A glutamate projecting from the first helix of an Opitutae nucleotidyltransferase lay where the heavy and light chains of an antibody Fv met its surface. All structures and outcomes described here were computed, and none was measured in an assay.

Target sequence: MLPPLTEQQIESACREFSVRQLYAFGSIATGKATPQSDVDLLVEFERDGFEGAFEQFMGFKERMEIILNRPVDLVTAKRFRNPYFQQAVEEEKKLIYAA

Starting Fv: VH: EVQLQESGPSLVKPSQTLSLTCSVTGDTKLVYLLSWIRKFPGNKLEYMGYIGLFDDTYYHPSLKSRISITRDTSKNQHYLQLSSVTTEDTATYYCANPYGPYWGEGTLVTVSA VL: DIVLTQSPATLSVTPGDSVSLSCRASQSIDDSLHWYQQKSHESPRLLIKYTSTLLSGIPSRFSGSGSGTDFTLSINSVETEDFGMYFCQQRYDDPTTFGGGTKLEIK

The two are predicted to dock like this:
Amino acid sequence: MLPPLTEQQIESACREFSVRQLYAFGSIATGKATPQSDVDLLVEFERDGFEGAFEQFMGFKERMEIILNRPVDLVTAKRFRNPYFQQAVEEEKKLIYAA
Amino acid sequence: EVQLQESGPSLVKPSQTLSLTCSVTGDTKLVYLLSWIRKFPGNKLEYMGYIGLFDDTYYHPSLKSRISITRDTSKNQHYLQLSSVTTEDTATYYCANPYGPYWGEGTLVTVSA
Amino acid sequence: DIVLTQSPATLSVTPGDSVSLSCRASQSIDDSLHWYQQKSHESPRLLIKYTSTLLSGIPSRFSGSGSGTDFTLSINSVETEDFGMYFCQQRYDDPTTFGGGTKLEIK
């Protein structure tokens, strides 16, 4: 049996945690990542504002750190406080999963 | 809003290397991870491989000695090379994202003496 | 490799008929079975993922069902634009594989 692909592991995690869309941004998305780079991910969940949303967020972050074997900086669009940072992310982001 | 387009030669001689380019245009943020699939005469589809987040690759075991998938993020282009082709490699070649909503138009490559 | 067997190979129908297309897997693939449509001179289009989840923009006359090894794509009241090839795909285990296809053609 071949080991599962990272692609399949990402899909499985996104389904388990009800992810609607997942994007990479930062050094991964611009092609400037090194083996030591953190992985910047922007997540949109299918549901928000519910009880257990923090556990959903932290659980997904931890799962992605296991899958990618790197630290993950996980953000949601609703948590942007700086509109210029939000715009920069929107311009450089790359889709890695869609439900 | 997203377009994937394969380009390269339509005729390749046996023993040569088949080289294809997949160009992503439009909303390029929607397609970053990419797979290559081919369709043989007789409608058989074969998943050839993909390139992942860190330029890691997965290749179909039957092809792994002959295949190379690479990308150039600055050009929004992905590349397929298949060496030592035979007439059995005649197929329509597609690039597609791993989730399937975005596929290229496909390009027919004929391997013939 | 997981083999997907589609039947029938060809299905001839009149617009307005309802049809079912079968895909059988050589081992359990849970619900990781996906359906594509490919019309003449076009690329494949994903219709349904994970057995029964319709992609946005796909008409509701398409539906999917099954689990484990036996899966079905149903088209309620076939329209003229539905004629073409239909493929199933599993993404349960590597390598990812496709079925041989069912051709839906006008009678």

Heavy- and light-chain residues carry the prefixes H: and L:, numbered sequentially along each chain, while target residues have no prefix. The glutamate, Glu11, formed a salt bridge with L:Arg91, and nearby Arg15 paired with L:Asp31. The heavy chain covered a nonpolar patch around Ile28 and Ile96. Each mutant was made from, and compared with, the best design so far, the incumbent.

L:Asp94Gly was predicted to make binding stronger, and became the incumbent. The CDR-L3 aspartate had hydrogen-bonded to Gln8, and glycine made that bond through its backbone instead. Losing the side chain probably let the loop settle closer to the target. Elsewhere, H:Tyr99 exchanged hydrogen bonds to the Ile96 and Tyr97 backbone for one to the Glu7 backbone.

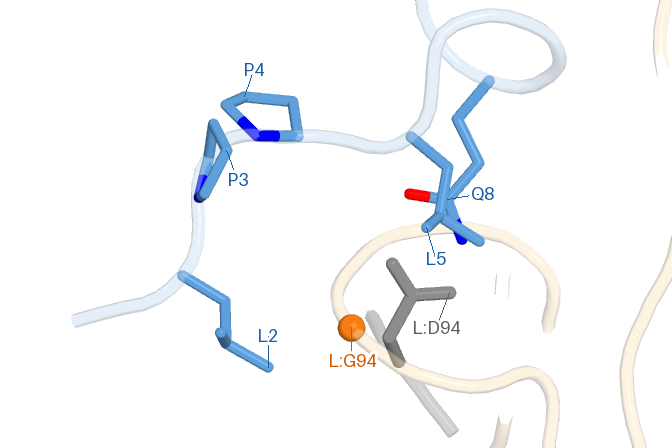
L:Asp94Gly beside Pro3 and Gln8, with the old side chain gray, the new orange and target residues blue. These views use one predicted model apiece and draw its polar contacts as dashes; a bond that most other predictions lack is treated as absent in the text.

Predicted affinity following H:Tyr32Asn turned out lower. The CDR-H1 tyrosine had rested against Lys94 and hydrogen-bonded to the backbone of Ile28. Asparagine retained the Lys94 contact but was apparently too short to reach Ile28.

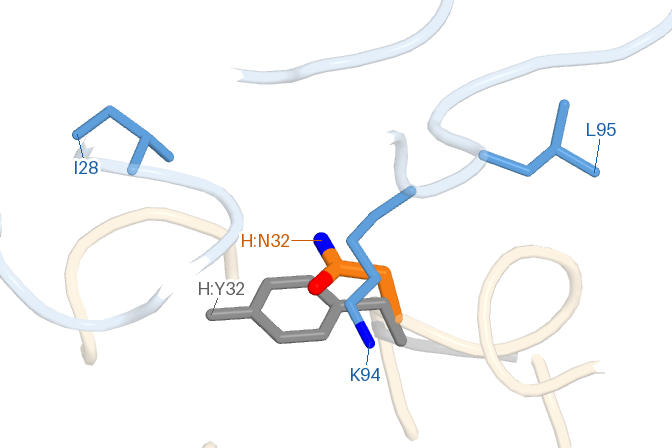
H:Tyr32Asn with Ile28, Lys94 and Leu95.

H:Phe54Tyr/L:Asp31Tyr: a far worse binder in the model, with no reliable placement on the target. The CDR-H2 phenylalanine had nestled among Ile28, Val39, Leu68 and Arg70, and the CDR-L1 aspartate had paired with Arg15. A hydroxyl in a largely nonpolar pocket or the loss of an ion pair could each have been responsible.

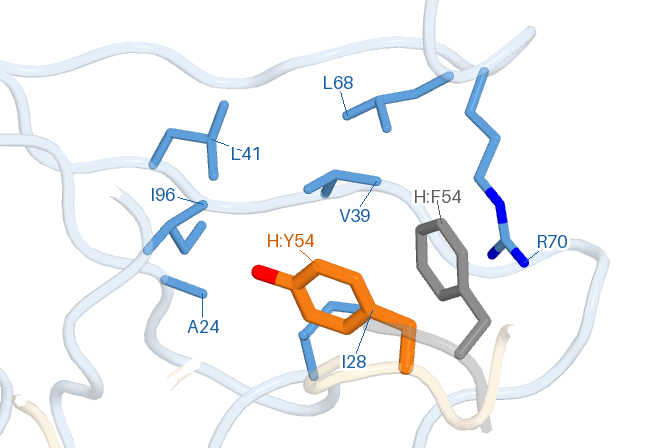
H:Phe54Tyr, laid onto the earlier pose, among Ile28, Val39, Leu68 and Arg70.

H:Leu33Glu/H:Tyr58Ser made computed binding far weaker. The leucine had lain against Ile96 and the tyrosine against Leu5, and their replacements only grazed these partners. Neither a carboxylate nor a small hydroxyl is well suited to covering aliphatic side chains, although their separate costs were unresolved.

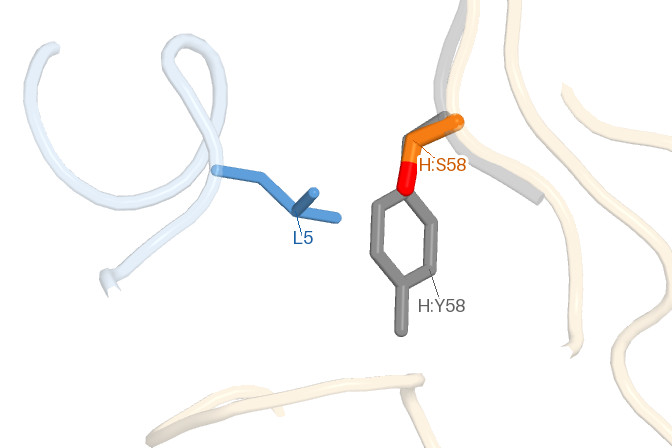
H:Tyr58Ser beside Leu5.

Modelled affinity following H:Lys29Tyr/L:Tyr50Trp turned out far lower, and no dependable pose emerged. The lysine had lain along Tyr23 and Lys93, its backbone bonded to that of Leu95. The CDR-L2 tyrosine had covered Glu11 and Arg15, hydrogen-bonding to the former. Either bulkier replacement may have been hard to accommodate.

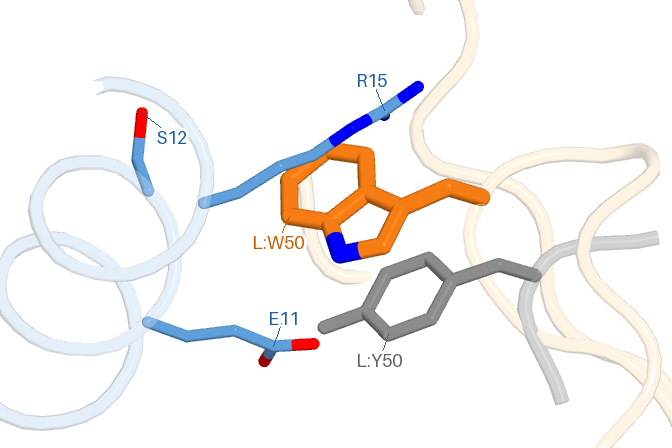
L:Tyr50Trp near Glu11 and Arg15.

L:Lys49Arg/L:Tyr50Asp: a much poorer predicted binder. Arginine preserved the framework lysine's hydrogen bond to the Ala99 backbone, but aspartate gave up the ring's contacts with Glu11 and scarcely reached Arg15. Removing the ring and placing negative charge near Glu11 seemed the likelier cause.

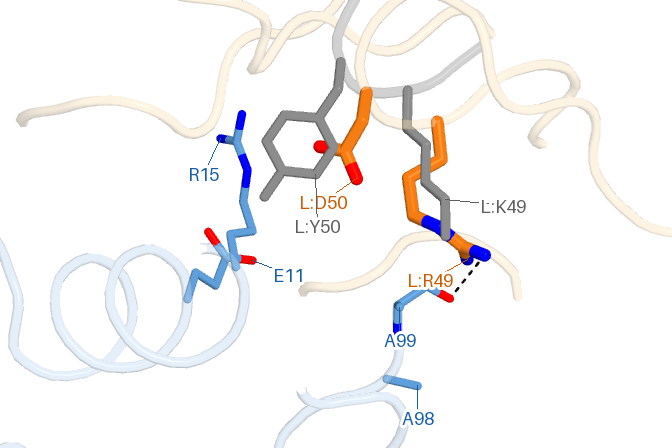
L:Tyr50Asp and L:Lys49Arg with Glu11, Arg15 and Ala99.

H:Pro98Arg was predicted to weaken binding. The CDR-H3 proline had sat against Glu7, yet arginine, despite its complementary charge, hardly engaged that residue. H:Lys29 also lost its backbone bond to Leu95, suggesting that the substitution disturbed the seating of the heavy chain.

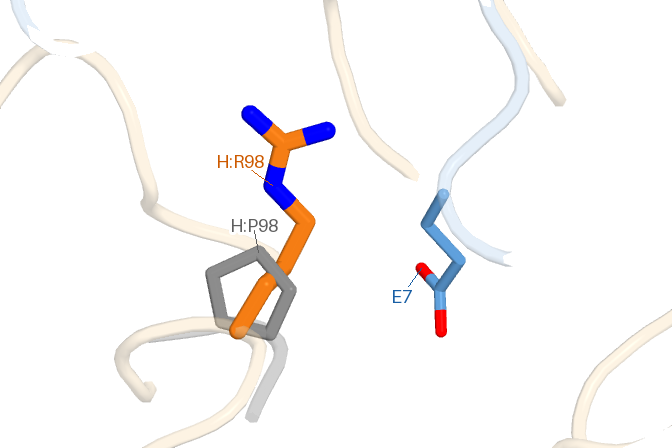
H:Pro98Arg near Glu7, with the old binder laid onto the new pose.

Computed affinity following H:Asp56Leu/L:Tyr92Lys turned out higher, and both substitutions were carried forward. The aspartate had only brushed Thr6, and leucine found no lasting partner. Lysine, like the tyrosine before it, stayed at the fringe of Gln8. H:Phe54 gained contact with Ala33, but the contacts did not readily explain the improvement.

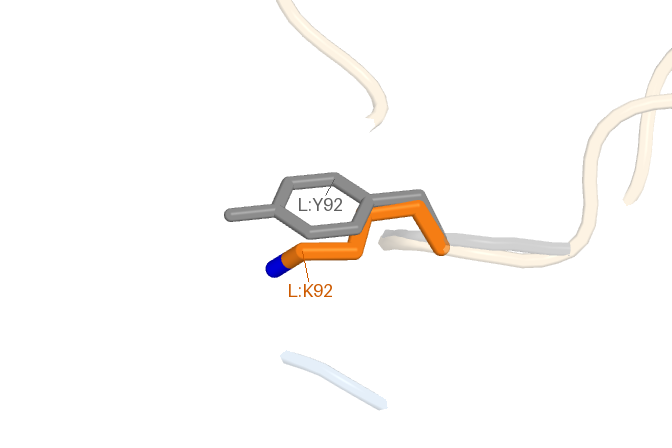
L:Tyr92Lys, with no target residue close enough to be drawn.

L:Tyr50Phe: essentially no change in predicted binding, so the incumbent stayed. Phenylalanine lost the hydrogen bond to Glu11 while still covering Glu11 and Arg15. By inference, the hydroxyl had contributed little, as is common when water can supply an equivalent bond.

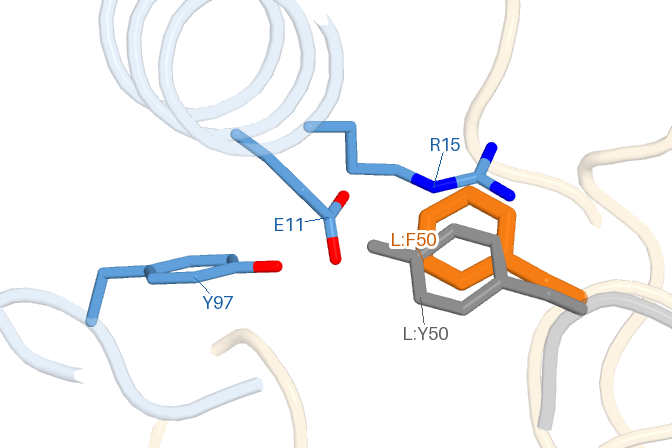
L:Tyr50Phe with Glu11, Arg15 and Tyr97.

H:Leu53Lys made modelled binding far weaker and left the pose uncertain. This CDR-H2 leucine had fitted against Leu68 and Ile96. Burying a charged amine among such side chains would cost its hydration with little in return, a plausible explanation for the size of the loss.

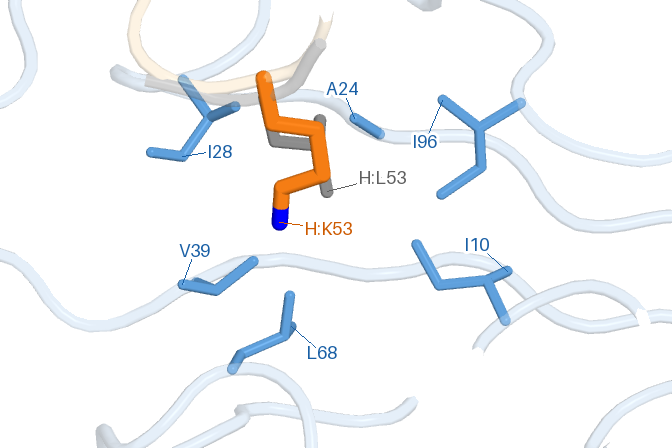
H:Leu53Lys among Ile28, Val39, Leu68 and Ile96.

Predicted affinity following L:Arg91Asn/L:Lys92His turned out lower. Asparagine kept the backbone bond to Gln8 but replaced the salt bridge to Glu11 with a neutral hydrogen bond. Histidine remained as peripheral as lysine had been. The lost ion pair was the more evident change, though both substitutions removed positive charge.

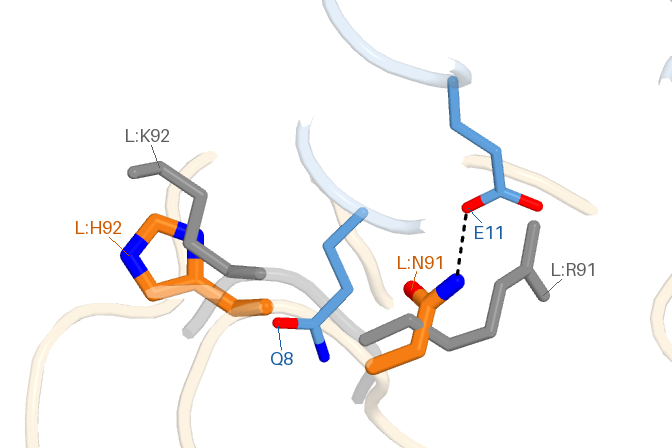
L:Arg91Asn and L:Lys92His with Gln8 and Glu11.

H:Leu30Thr/L:Gly94Asp: a worse binder by prediction. Threonine, like leucine, merely skirted Leu95. The restored aspartate again bonded to Gln8 in place of the glycine backbone, and H:Tyr99 lost its bond to Glu7. This partly reversed the rearrangement seen in the first mutant, consistent with a preference for glycine.

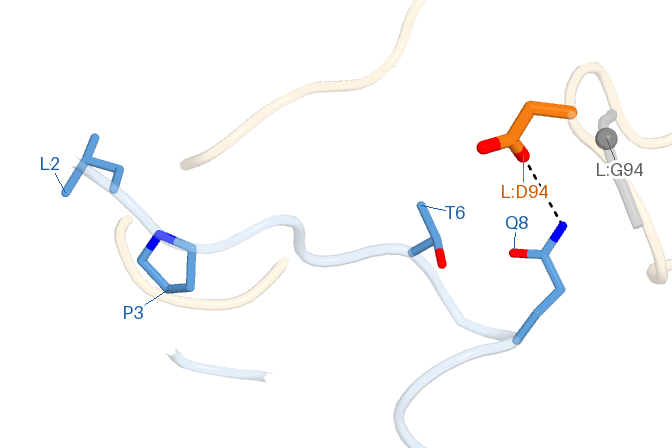
L:Gly94Asp near Leu2, Pro3, Thr6 and Gln8.

L:Tyr50His/L:Asp93Thr was predicted to make binding stronger, and became the incumbent. Histidine kept a ring against Glu11 and Arg15 and hydrogen-bonded to both, as suits an imidazole that can donate and accept. Whereas the aspartate had hovered near the target's N-terminus, threonine lay against Met1 and bonded to the Leu2 backbone. Either substitution, or both, could have supplied the gain.

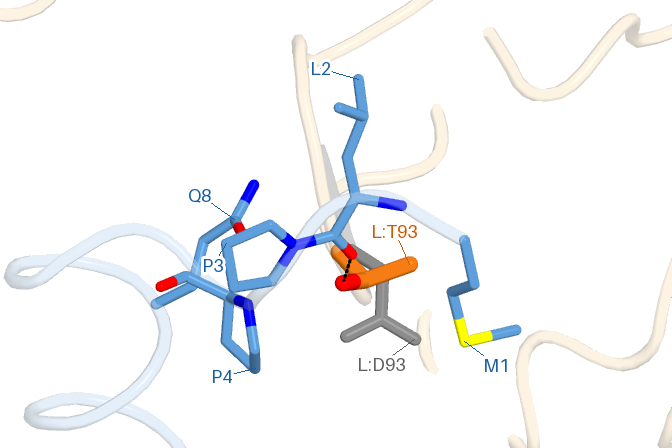
L:Asp93Thr beside Met1, Leu2, Pro3 and Pro4.

Modelled affinity following H:Leu30Met/L:Arg91Tyr turned out far lower. Methionine made fuller contact with Leu95 than leucine had, but tyrosine forfeited both the Glu11 salt bridge and the backbone bond to Gln8. The pose shifted, and CDR-H2 lost contacts with Leu5, Ala33 and Leu68. Together with the asparagine mutant, this suggested that the arginine helped anchor the complex.

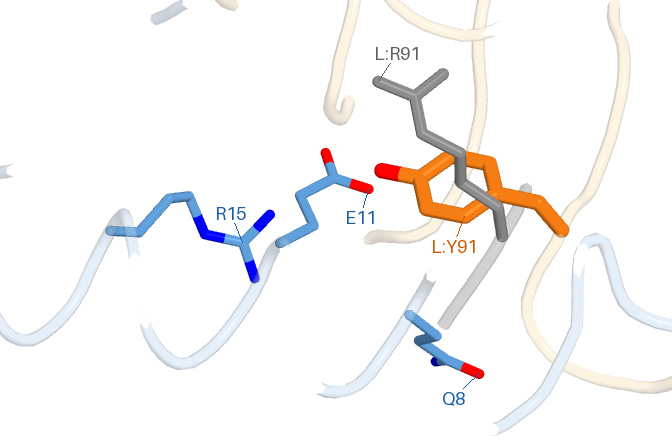
L:Arg91Tyr with Gln8, Glu11 and Arg15.

H:Tyr32Ser/H:Tyr58Thr: a far worse computed binder. Serine still touched Lys94 and found the Leu95 backbone, but lost the bond to Ile28. Threonine retained little of the ring's contact with Leu5. As in earlier mutants at these positions, small polar residues seemed unable to match the reach of tyrosine.

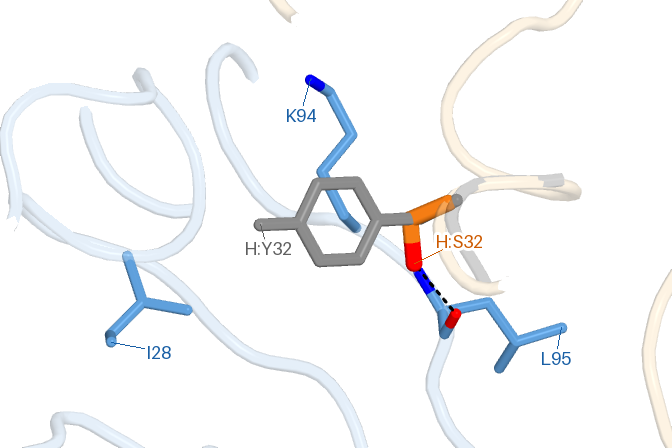
H:Tyr32Ser with Ile28, Lys94 and Leu95.

H:Tyr99Trp/L:Gly94Asp made predicted binding far weaker. Tryptophan preserved the CDR-H3 tyrosine's contacts with Glu7, Glu11 and Tyr97 and added Ile96, but lost the hydrogen bond to the Glu7 backbone. Aspartate bonded to Gln8 while displacing the backbone bonds that glycine by then made to Pro3 and Gln8. The added surface apparently could not offset these losses.

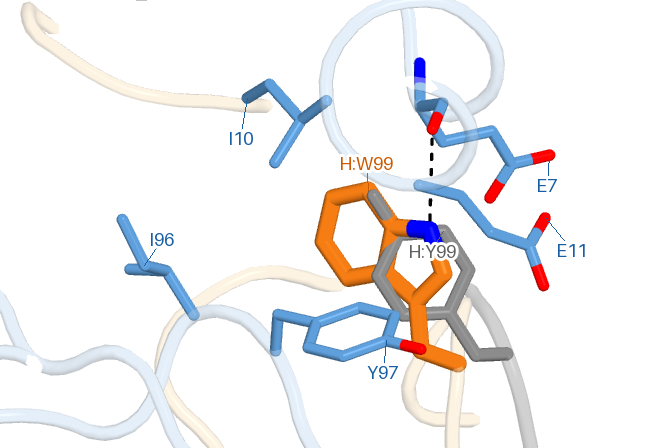
H:Tyr99Trp among Glu7, Glu11, Ile96 and Tyr97.

Computed affinity following H:Gly52Asn/H:Tyr99Trp turned out far lower. Asparagine hydrogen-bonded to Glu7, which the CDR-H2 glycine had only approached. Tryptophan, however, touched Glu7 alone, without the tyrosine's backbone bond or its contacts with Glu11 and Tyr97. Enlarging both residues may have crowded this face of the helix.

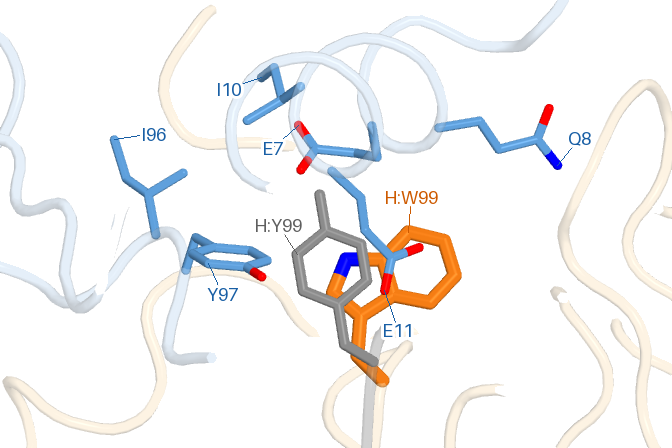
H:Tyr99Trp with Glu7, Glu11 and Tyr97.

H:Tyr99Met/L:Gly94Leu: a much weaker binder in the model. Methionine touched the same residues as tyrosine but lacked its bond to the Glu7 backbone. Leucine leaned on Thr6 and Gln8 at the expense of glycine's backbone bonds, and L:Thr93 lost its bond to Leu2. Nonpolar contact again seemed a poor exchange for hydrogen bonds to the target's main chain.

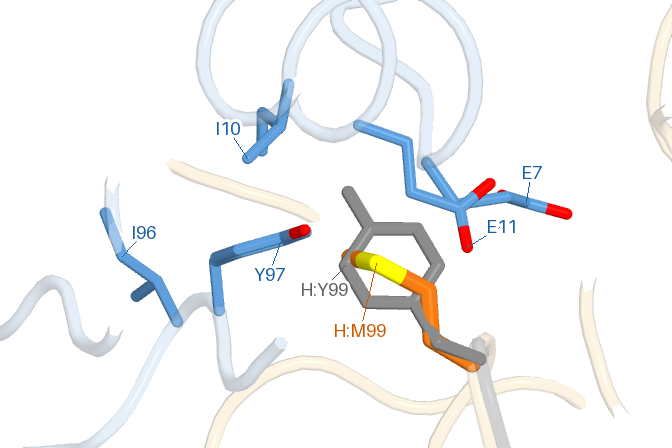
H:Tyr99Met among Glu7, Glu11, Ile96 and Tyr97.

The best design overall was the last incumbent, H:Asp56Leu/L:Tyr50His/L:Tyr92Lys/L:Asp93Thr/L:Asp94Gly. It was predicted to bind far better than the starting Fv, and its interface was modelled with confidence.

Final Fv: VH: EVQLQESGPSLVKPSQTLSLTCSVTGDTKLVYLLSWIRKFPGNKLEYMGYIGLFDLTYYHPSLKSRISITRDTSKNQHYLQLSSVTTEDTATYYCANPYGPYWGEGTLVTVSA VL: DIVLTQSPATLSVTPGDSVSLSCRASQSIDDSLHWYQQKSHESPRLLIKHTSTLLSGIPSRFSGSGSGTDFTLSINSVETEDFGMYFCQQRKTGPTTFGGGTKLEIK

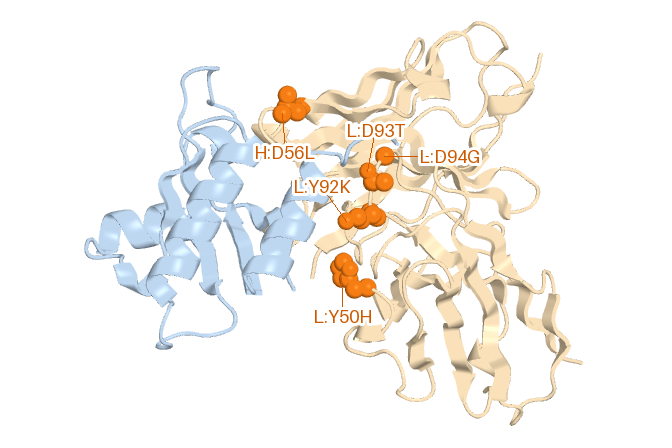
The final complex, with the target pale blue, the binder pale orange and side chains that differ from the start as orange spheres.

The predictions favored a binder that met the charged helix with complementary polar groups: L:Arg91 against Glu11, L:Asp31 against Arg15, and a modest ring at L:50 across both, with histidine in the best design. H:Tyr99 reached the Glu7 backbone, while L:Gly94 and L:Thr93 let CDR-L3 bond along the target's N-terminal segment. The nonpolar patch suited H:Leu53, H:Phe54 and H:Leu33, flanked by tyrosines at H:32 and H:58 and by the backbone bond from H:Lys29 to Leu95.

The predictions disfavored charge in that patch, shortened tyrosines, arginine at H:98, replacement of L:Arg91 or H:Tyr99, and a side chain larger than glycine's at L:94. The preferences for L:Gly94, H:Tyr32, H:Leu53 and H:Pro98 rested on single substitutions, whereas the others were inferred from contacts and paired changes.